The target is an EthD domain-containing protein from unclassified Gammaproteobacteria, and the sequence shown may be one domain of it. Its binding site combines a helical stretch bearing proline, methionine and histidine with neighboring strands rich in leucine.

Target sequence: MLKLVAISAKKSEALPSNLPPDSLRLSASAEETAHLPFASMTIGSNPAVMHHSELADVGLYLVAERAMLNRPLSELSESELPGSIGIFPMVAHPDLGPSASDQHWQMQHGPLALEVHTCMTHYYQLQVLHRFSGPEWHGLALCCFATEDDLRYRFFNSAAGEKAIALDVRRFADTQNSPRRVIASVALNAQ

The starting design, a 64-residue minibinder that meets the site with two helices: SEEIEKIEKLEDKFAELMKRLQKKLLEGPESLSREEIKKEFDKLYENLYKFIKKKKKKLEEEEE

Folding the sequences together gives this model.
């Protein structure tokens, strides 16, 4: 499903409190954000996401959402929203380019992630189809958990699983140029 | 105002483009041309941003 993704360096409380229609805002859980590559994401299908330039002071992207685990984001009721979300921007491996990197991400890494991240409750792959502004990211992963503790301490099911994920990521992503994940939660929901 | 009307027309075009491409995506990823996406969205975004910026500047001048 096609969505607009706006990325800001500001947390949700420092942004306008009115959401564009049919959108969801995620905000960093950390109080201090100076060391984060960004502090919020607004995702939605309505072009009104573009009206508030403050939402996109880091970047603005057109993405294709793949719901790899659970229903599409817009189909979730309030009680079905995840408790904690890891946001992982991805830069394609320079030897592959964006298309081959995305193919591996969807077809090879996706199934491995479902096998290894056994506490994950939702998994979304946001394939960047077009960049309007900001850094040249080629995708964003949303790895969702019931609690922040599950995300932080139960992300992997085993040491072997952790190793398998790390090795596979190096095959399709530029691990030096892909930003660090941001741990976030749902701040506002207008879906 | 003239800017608001142009913004609304461009948003309608943006929404129609999104619907058309969403249908193509459902038919298969090979149905999407990245050159077409870039051409159409860059043009719409540039025009939309232009009028949003004009509207914002007018509001700031009125508050001074």
């Amino acid at each position: 499903m096609l969505k607009l993704v706006a990325i800001s360096a500001k947390k949700s409380e420092a942004l306008p409190s009115n959401l564009p229609p049919d959108s969801l805002r995620l905000s960093a859980s950390a109080e201090e954000t100076a060391h984060l590559p960004f502090a919020s994401m607004t995702i939605g299908s309505n072009p009104a996401v573009m009206h508030h330039s403050e939402l996109a002071d880091v970047g603005l992207y057109l993405v294709a959402e793949r719901a790899m685990l659970n229903r599409p984001l817009s189909e979730l009721s309030e009680s079905e929203l995840p408790g904690s979300i890891g946001i992982f921007p991805m830069v394609a491996h320079p030897d592959l380019g964006p298309s081959a990197s995305d193919q591996h991400w969807q077809m090879q890494h996706g199934p491995l992630a479902l096998e290894v991240h056994t506490c994950m409750t939702h998994y979304y792959q946001l394939q960047v189809l077009h960049r309007f502004s900001g850094p040249e990211w080629h995708g964003l992963a949303l790895c969702c958990f019931a609690t922040e503790d599950d995300l932080r301490y139960r992300f992997f099911n085993s040491a072997a699983g952790e190793k398998a994920i790390a090795l596979d990521v190096r095959r399709f992503a530029d691990t030096q140029n892909s930003p660090r994940r941001v741990i976030a939660s749902v701040a506002l929901n207008a879906q | 105002s003239e800017e608001i009307e142009k913004i609304e027309k461009l948003e309608d075009k943006f929404a129609e483009l999104m619907k058309r491409l969403q249908k193509k995506l459902l038919e298969g990823p090979e149905s999407l041309s990245r050159e077409e996406i870039k051409k159409e969205f860059d043009k719409l975004y540039e025009n939309l941003y232009k009028f949003i910026k004009k509207k914002k500047k007018k509001l700031e001048e009125e508050e001074e």

Every structure and every effect on binding described here is computed, not measured. Each candidate is built on the incumbent, the best design so far. Residues belong to the binder unless marked as the target's.

## Candidate 1: L48->M

The binder is changed by L48->M, and predicted binding suffers. In helix 2, leucine rests against target M50, while methionine reaches target H51 as well. The extra reach may not repay the cost of ordering a more flexible side chain, and L48 stays.

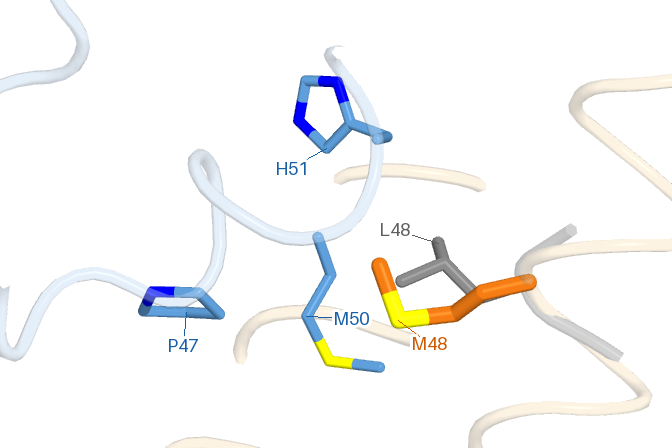
L48->M, with the old side chain in gray, the new one in orange, and target P47, M50 and H51 in blue. Dashes in these pictures mark polar contacts in a single prediction; only those that persist from model to model count as bonds in the text.

## Candidate 2: L25->V

Compared with the incumbent, L25->V is predicted to reduce affinity. This helix 1 leucine grazes target M1, L2 and A64, whereas the shorter valine brushes only target L2. Even light hydrophobic coverage seems useful here, and L25 is kept.

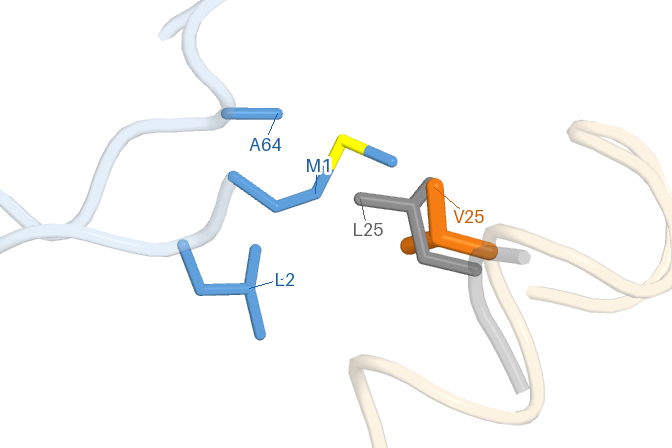
L25->V beside target M1, L2 and A64.

## Candidate 3: K9->A

Think of K9->A as neutral for modelled binding. Neither side chain makes lasting contact with the target from this spot on helix 1, which fits the result. The incumbent stands.

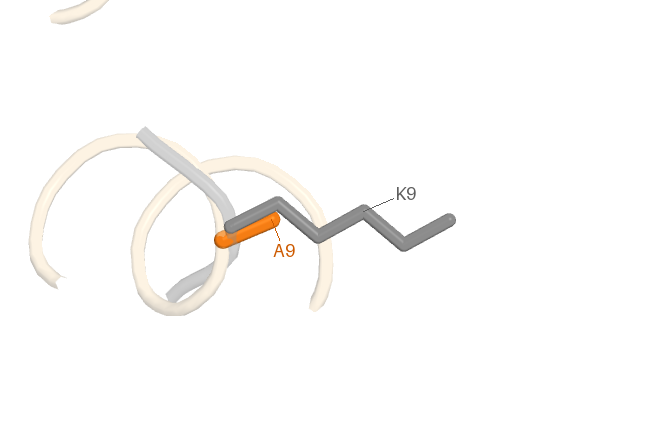
K9->A, with no target residue near enough to draw.

## Candidate 4: I4->E and K38->H

Were the binder to take on I4->E and K38->H, the expected result would be better binding. Position 4 in helix 1 has no stable target contact either way. In helix 2, K38 lies against target H130, and histidine, whose ring can donate or accept a hydrogen bond, keeps that contact and adds such a bond.

The surroundings shift too: L21 and L25 settle onto target L129 and F41 onto target H130, while R34 leaves target L129 and I37 leaves target H130. The hydrogen bond is a plausible cause of the gain, but neither replacement is tested alone. Both carry forward.

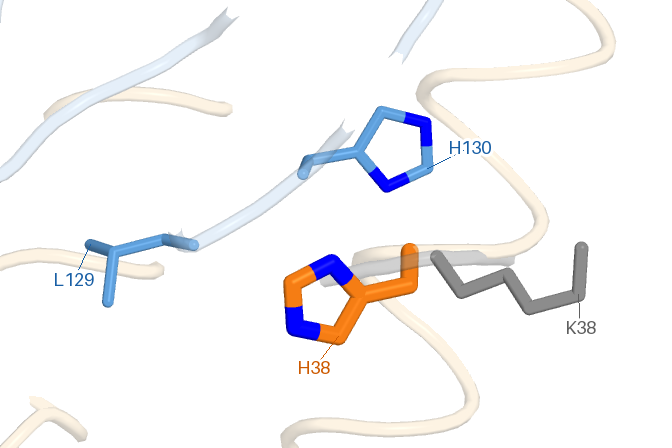
K38->H beside target L129 and H130.

## Candidate 5: Y49->K

The replacement is Y49->K, and what follows is stronger predicted binding. Neither residue engages the target steadily from this helix 2 position, and elsewhere F14 loses contact with target F132. The contacts do not explain the gain, but K49 joins the incumbent.

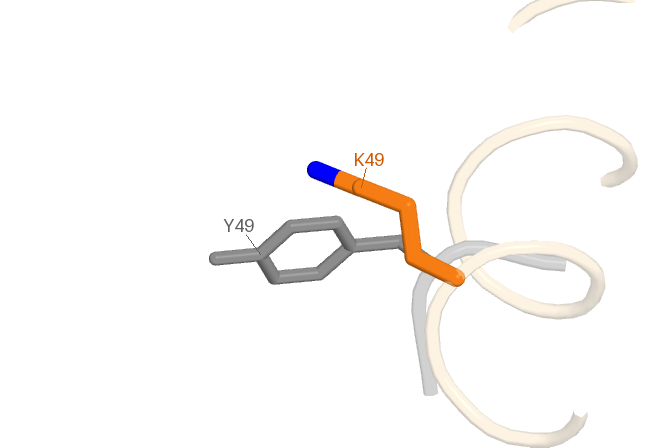
Y49->K, with no target residue within drawing range.

## Candidate 6: I7->L

Against the incumbent, I7->L is predicted to lower affinity. Isoleucine in helix 1 only skims target H51, while leucine presses against it. As with L48->M, added contact at this histidine comes with a poorer result, for reasons that are unclear. I7 remains.

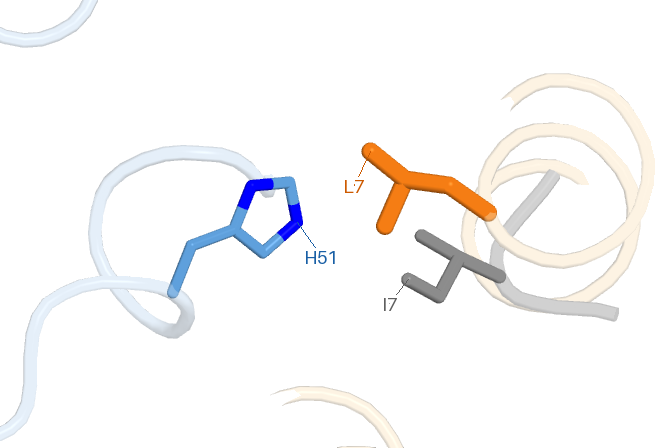
I7->L beside target H51.

## Candidate 7: I52->L

Consider I52->L a neutral replacement for computed binding. Both isomers lean on target H51 from helix 2, suggesting that the position of the branch matters little here. The incumbent keeps I52.

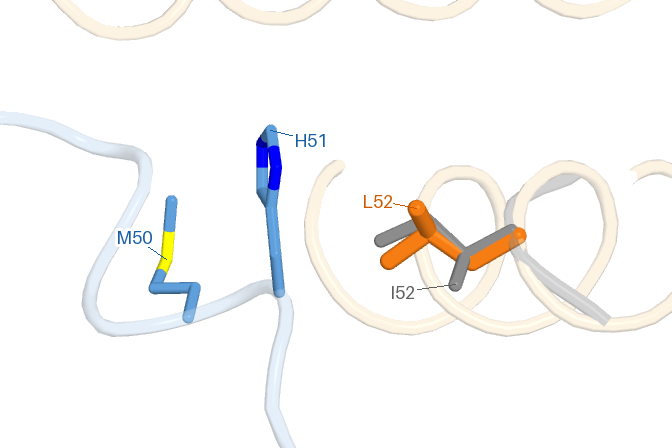
I52->L near target M50 and H51.

## Candidate 8: D42->A and L44->W

Adopting D42->A and L44->W, both in helix 2, would bring a large predicted loss of binding. Alanine cannot make the hydrogen bond that aspartate offers target H130, and it hardly reaches that residue. L44 only grazes target M50, whereas the bulky tryptophan lies against target P47 and F132, and F14 loses its hold on target M50.

The missing bond, crowding by tryptophan, or both could be responsible. Neither replacement is kept.

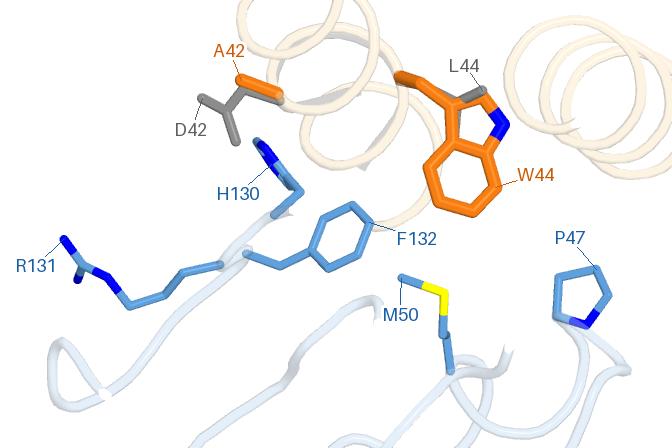
D42->A and L44->W with target P47, M50, H130, R131 and F132.

## Candidate 9: F14->L

The binder receives F14->L, with no appreciable net effect on predicted binding. In helix 1, phenylalanine spans target L4, P47 and M50. The smaller leucine gives up target L4, but M18 picks up that contact, perhaps compensating. F14 stays.

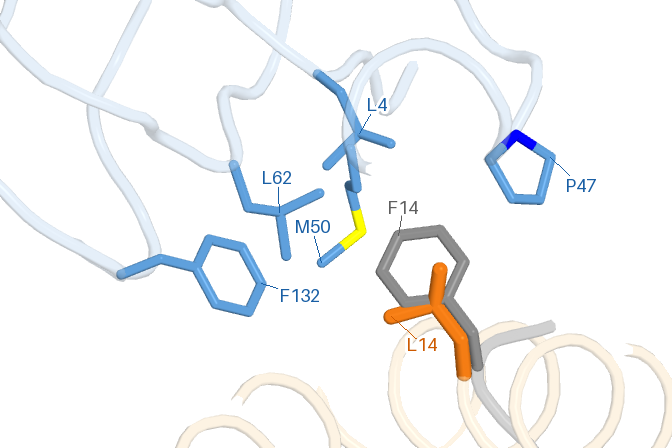
F14->L among target L4, P47, M50, L62 and F132.

## Candidate 10: L21->I

Relative to the incumbent, L21->I is expected to weaken affinity. This helix 1 position trades target L129 for target L2, and L25 follows suit. F14 regains target F132 and Q22 forms a hydrogen bond to the backbone of target L2, but these gains apparently fail to offset uncovering the hydrophobic target L129. L21 is retained.

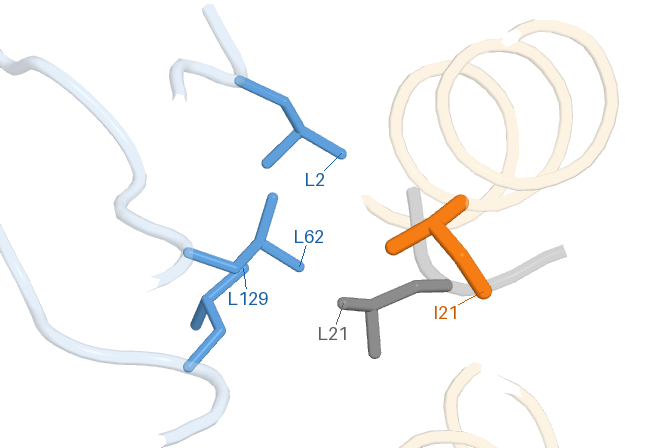
L21->I near target L2, L62 and L129.

## Candidate 11: M18->V

Think of M18->V as an upgrade to modelled binding. Both residues sit against target L2 from helix 1, so the contacts alone offer no explanation. Compact valine may do the same job with less flexibility to lose. V18 enters the incumbent.

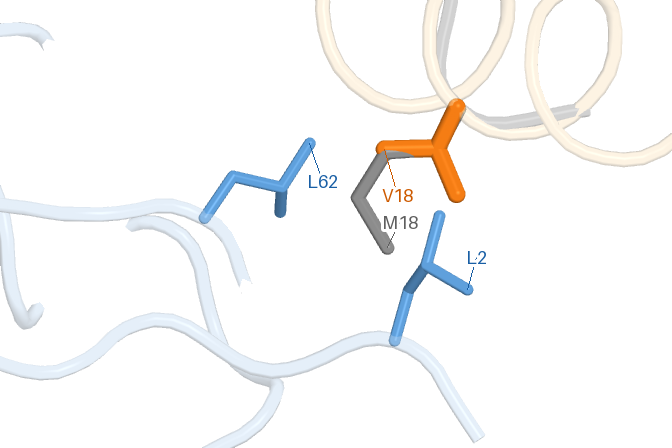
M18->V beside target L2 and L62.

## Candidate 12: F14->L alongside V18

Were the binder to take on F14->L now, the result would be a loss of predicted binding. Leucine holds target M50 but lets go of target L4 and P47. The same replacement is neutral alongside M18, so a reasonable inference is that short V18 cannot cover the gap as methionine can. F14 is kept.

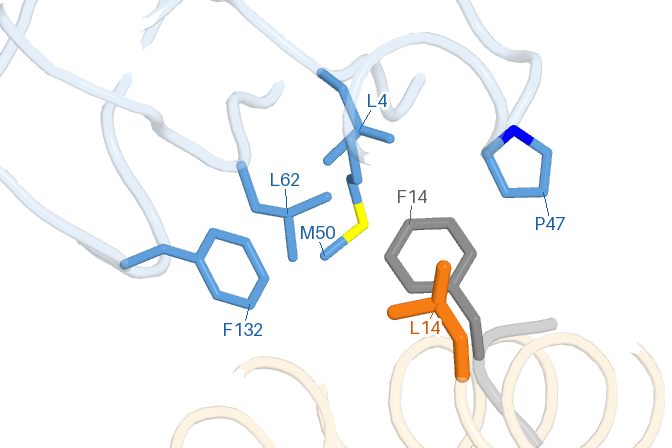
F14->L with target L4, P47, M50, L62 and F132.

## Candidate 13: K55->M

The change is K55->M, and computed binding stays about the same. Charged or hydrophobic, this helix 2 side chain finds no consistent partner on the target. K55 remains.

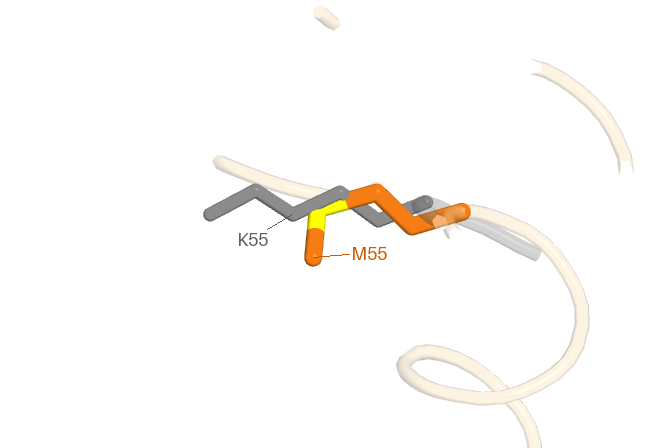
K55->M, with no target residue close enough to show.

## Candidate 14: F14->L and R34->W

Compared with the incumbent, F14->L with R34->W is predicted to reduce affinity sharply. Leucine retains target P47 but loses target L4 and M50. Position 34 in helix 2 has no persistent target contact as either arginine or tryptophan.

The drop exceeds that for F14->L alone, suggesting that tryptophan adds harm in this pairing, perhaps indirectly. Both replacements are discarded.

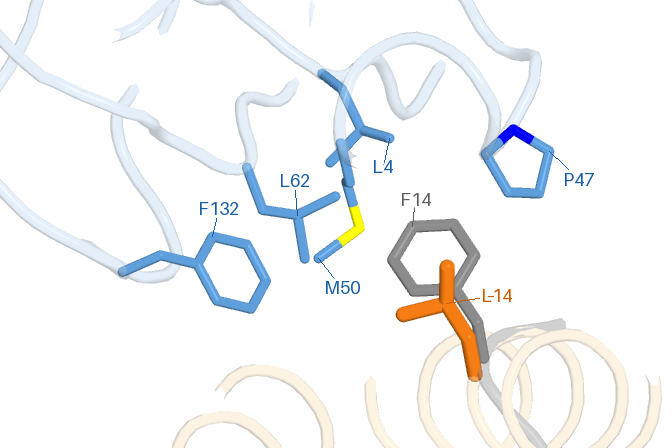
F14->L amid target L4, P47, M50, L62 and F132.

## Candidate 15: F14->Y

Regard F14->Y as neutral for predicted binding. Tyrosine preserves the contacts with target L4, P47 and M50, which suggests that the aromatic ring supplies the needed reach and the hydroxyl adds little. The incumbent keeps F14.

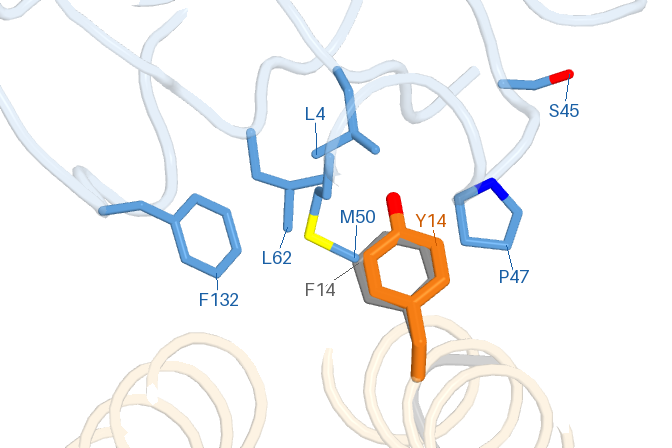
F14->Y among target L4, S45, P47, M50, L62 and F132.

## What this target wants

The best design is candidate 11, which carries I4->E, M18->V, K38->H and Y49->K. It is predicted to bind far better than the starting design, and its interface is modelled with confidence.

Final sequence: SEEEEKIEKLEDKFAELVKRLQKKLLEGPESLSREEIHKEFDKLYENLKKFIKKKKKKLEEEEE

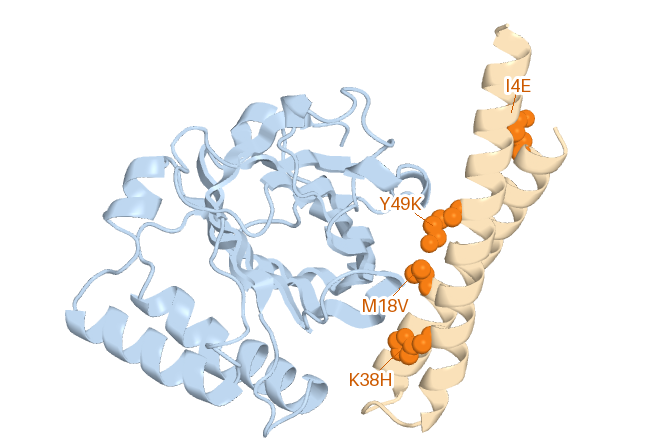
The final complex, with the target in pale blue, the binder in pale orange, and side chains that differ from the start as orange spheres.

The predictions favor a hydrophobic face with polar partners for the target's histidines. On helix 1, that means an aromatic ring at 14 across target L4, P47 and M50, a compact valine at 18 against target L2, and leucines at 21 and 25 over target L129. On helix 2, it means H38 and D42 hydrogen-bonding to target H130, leucine at 48 against target M50 and H51, and isoleucine or leucine at 52 beside target H51.

Other interface residues are never varied, so their case rests on the modelled structure alone. E11 hydrogen-bonds to target H51, and Q22 meets target L2. The ring of F41 covers target L62, H130 and F132, while that of Y45 covers target M50, L60 and F132.

The predictions argue against leucine at 14 when 18 is valine, β-branched replacements at 21 or 25, and removing D42 while adding bulk at 44. They also disfavor leucine at 7 and methionine at 48, even though each brings more contact with the target.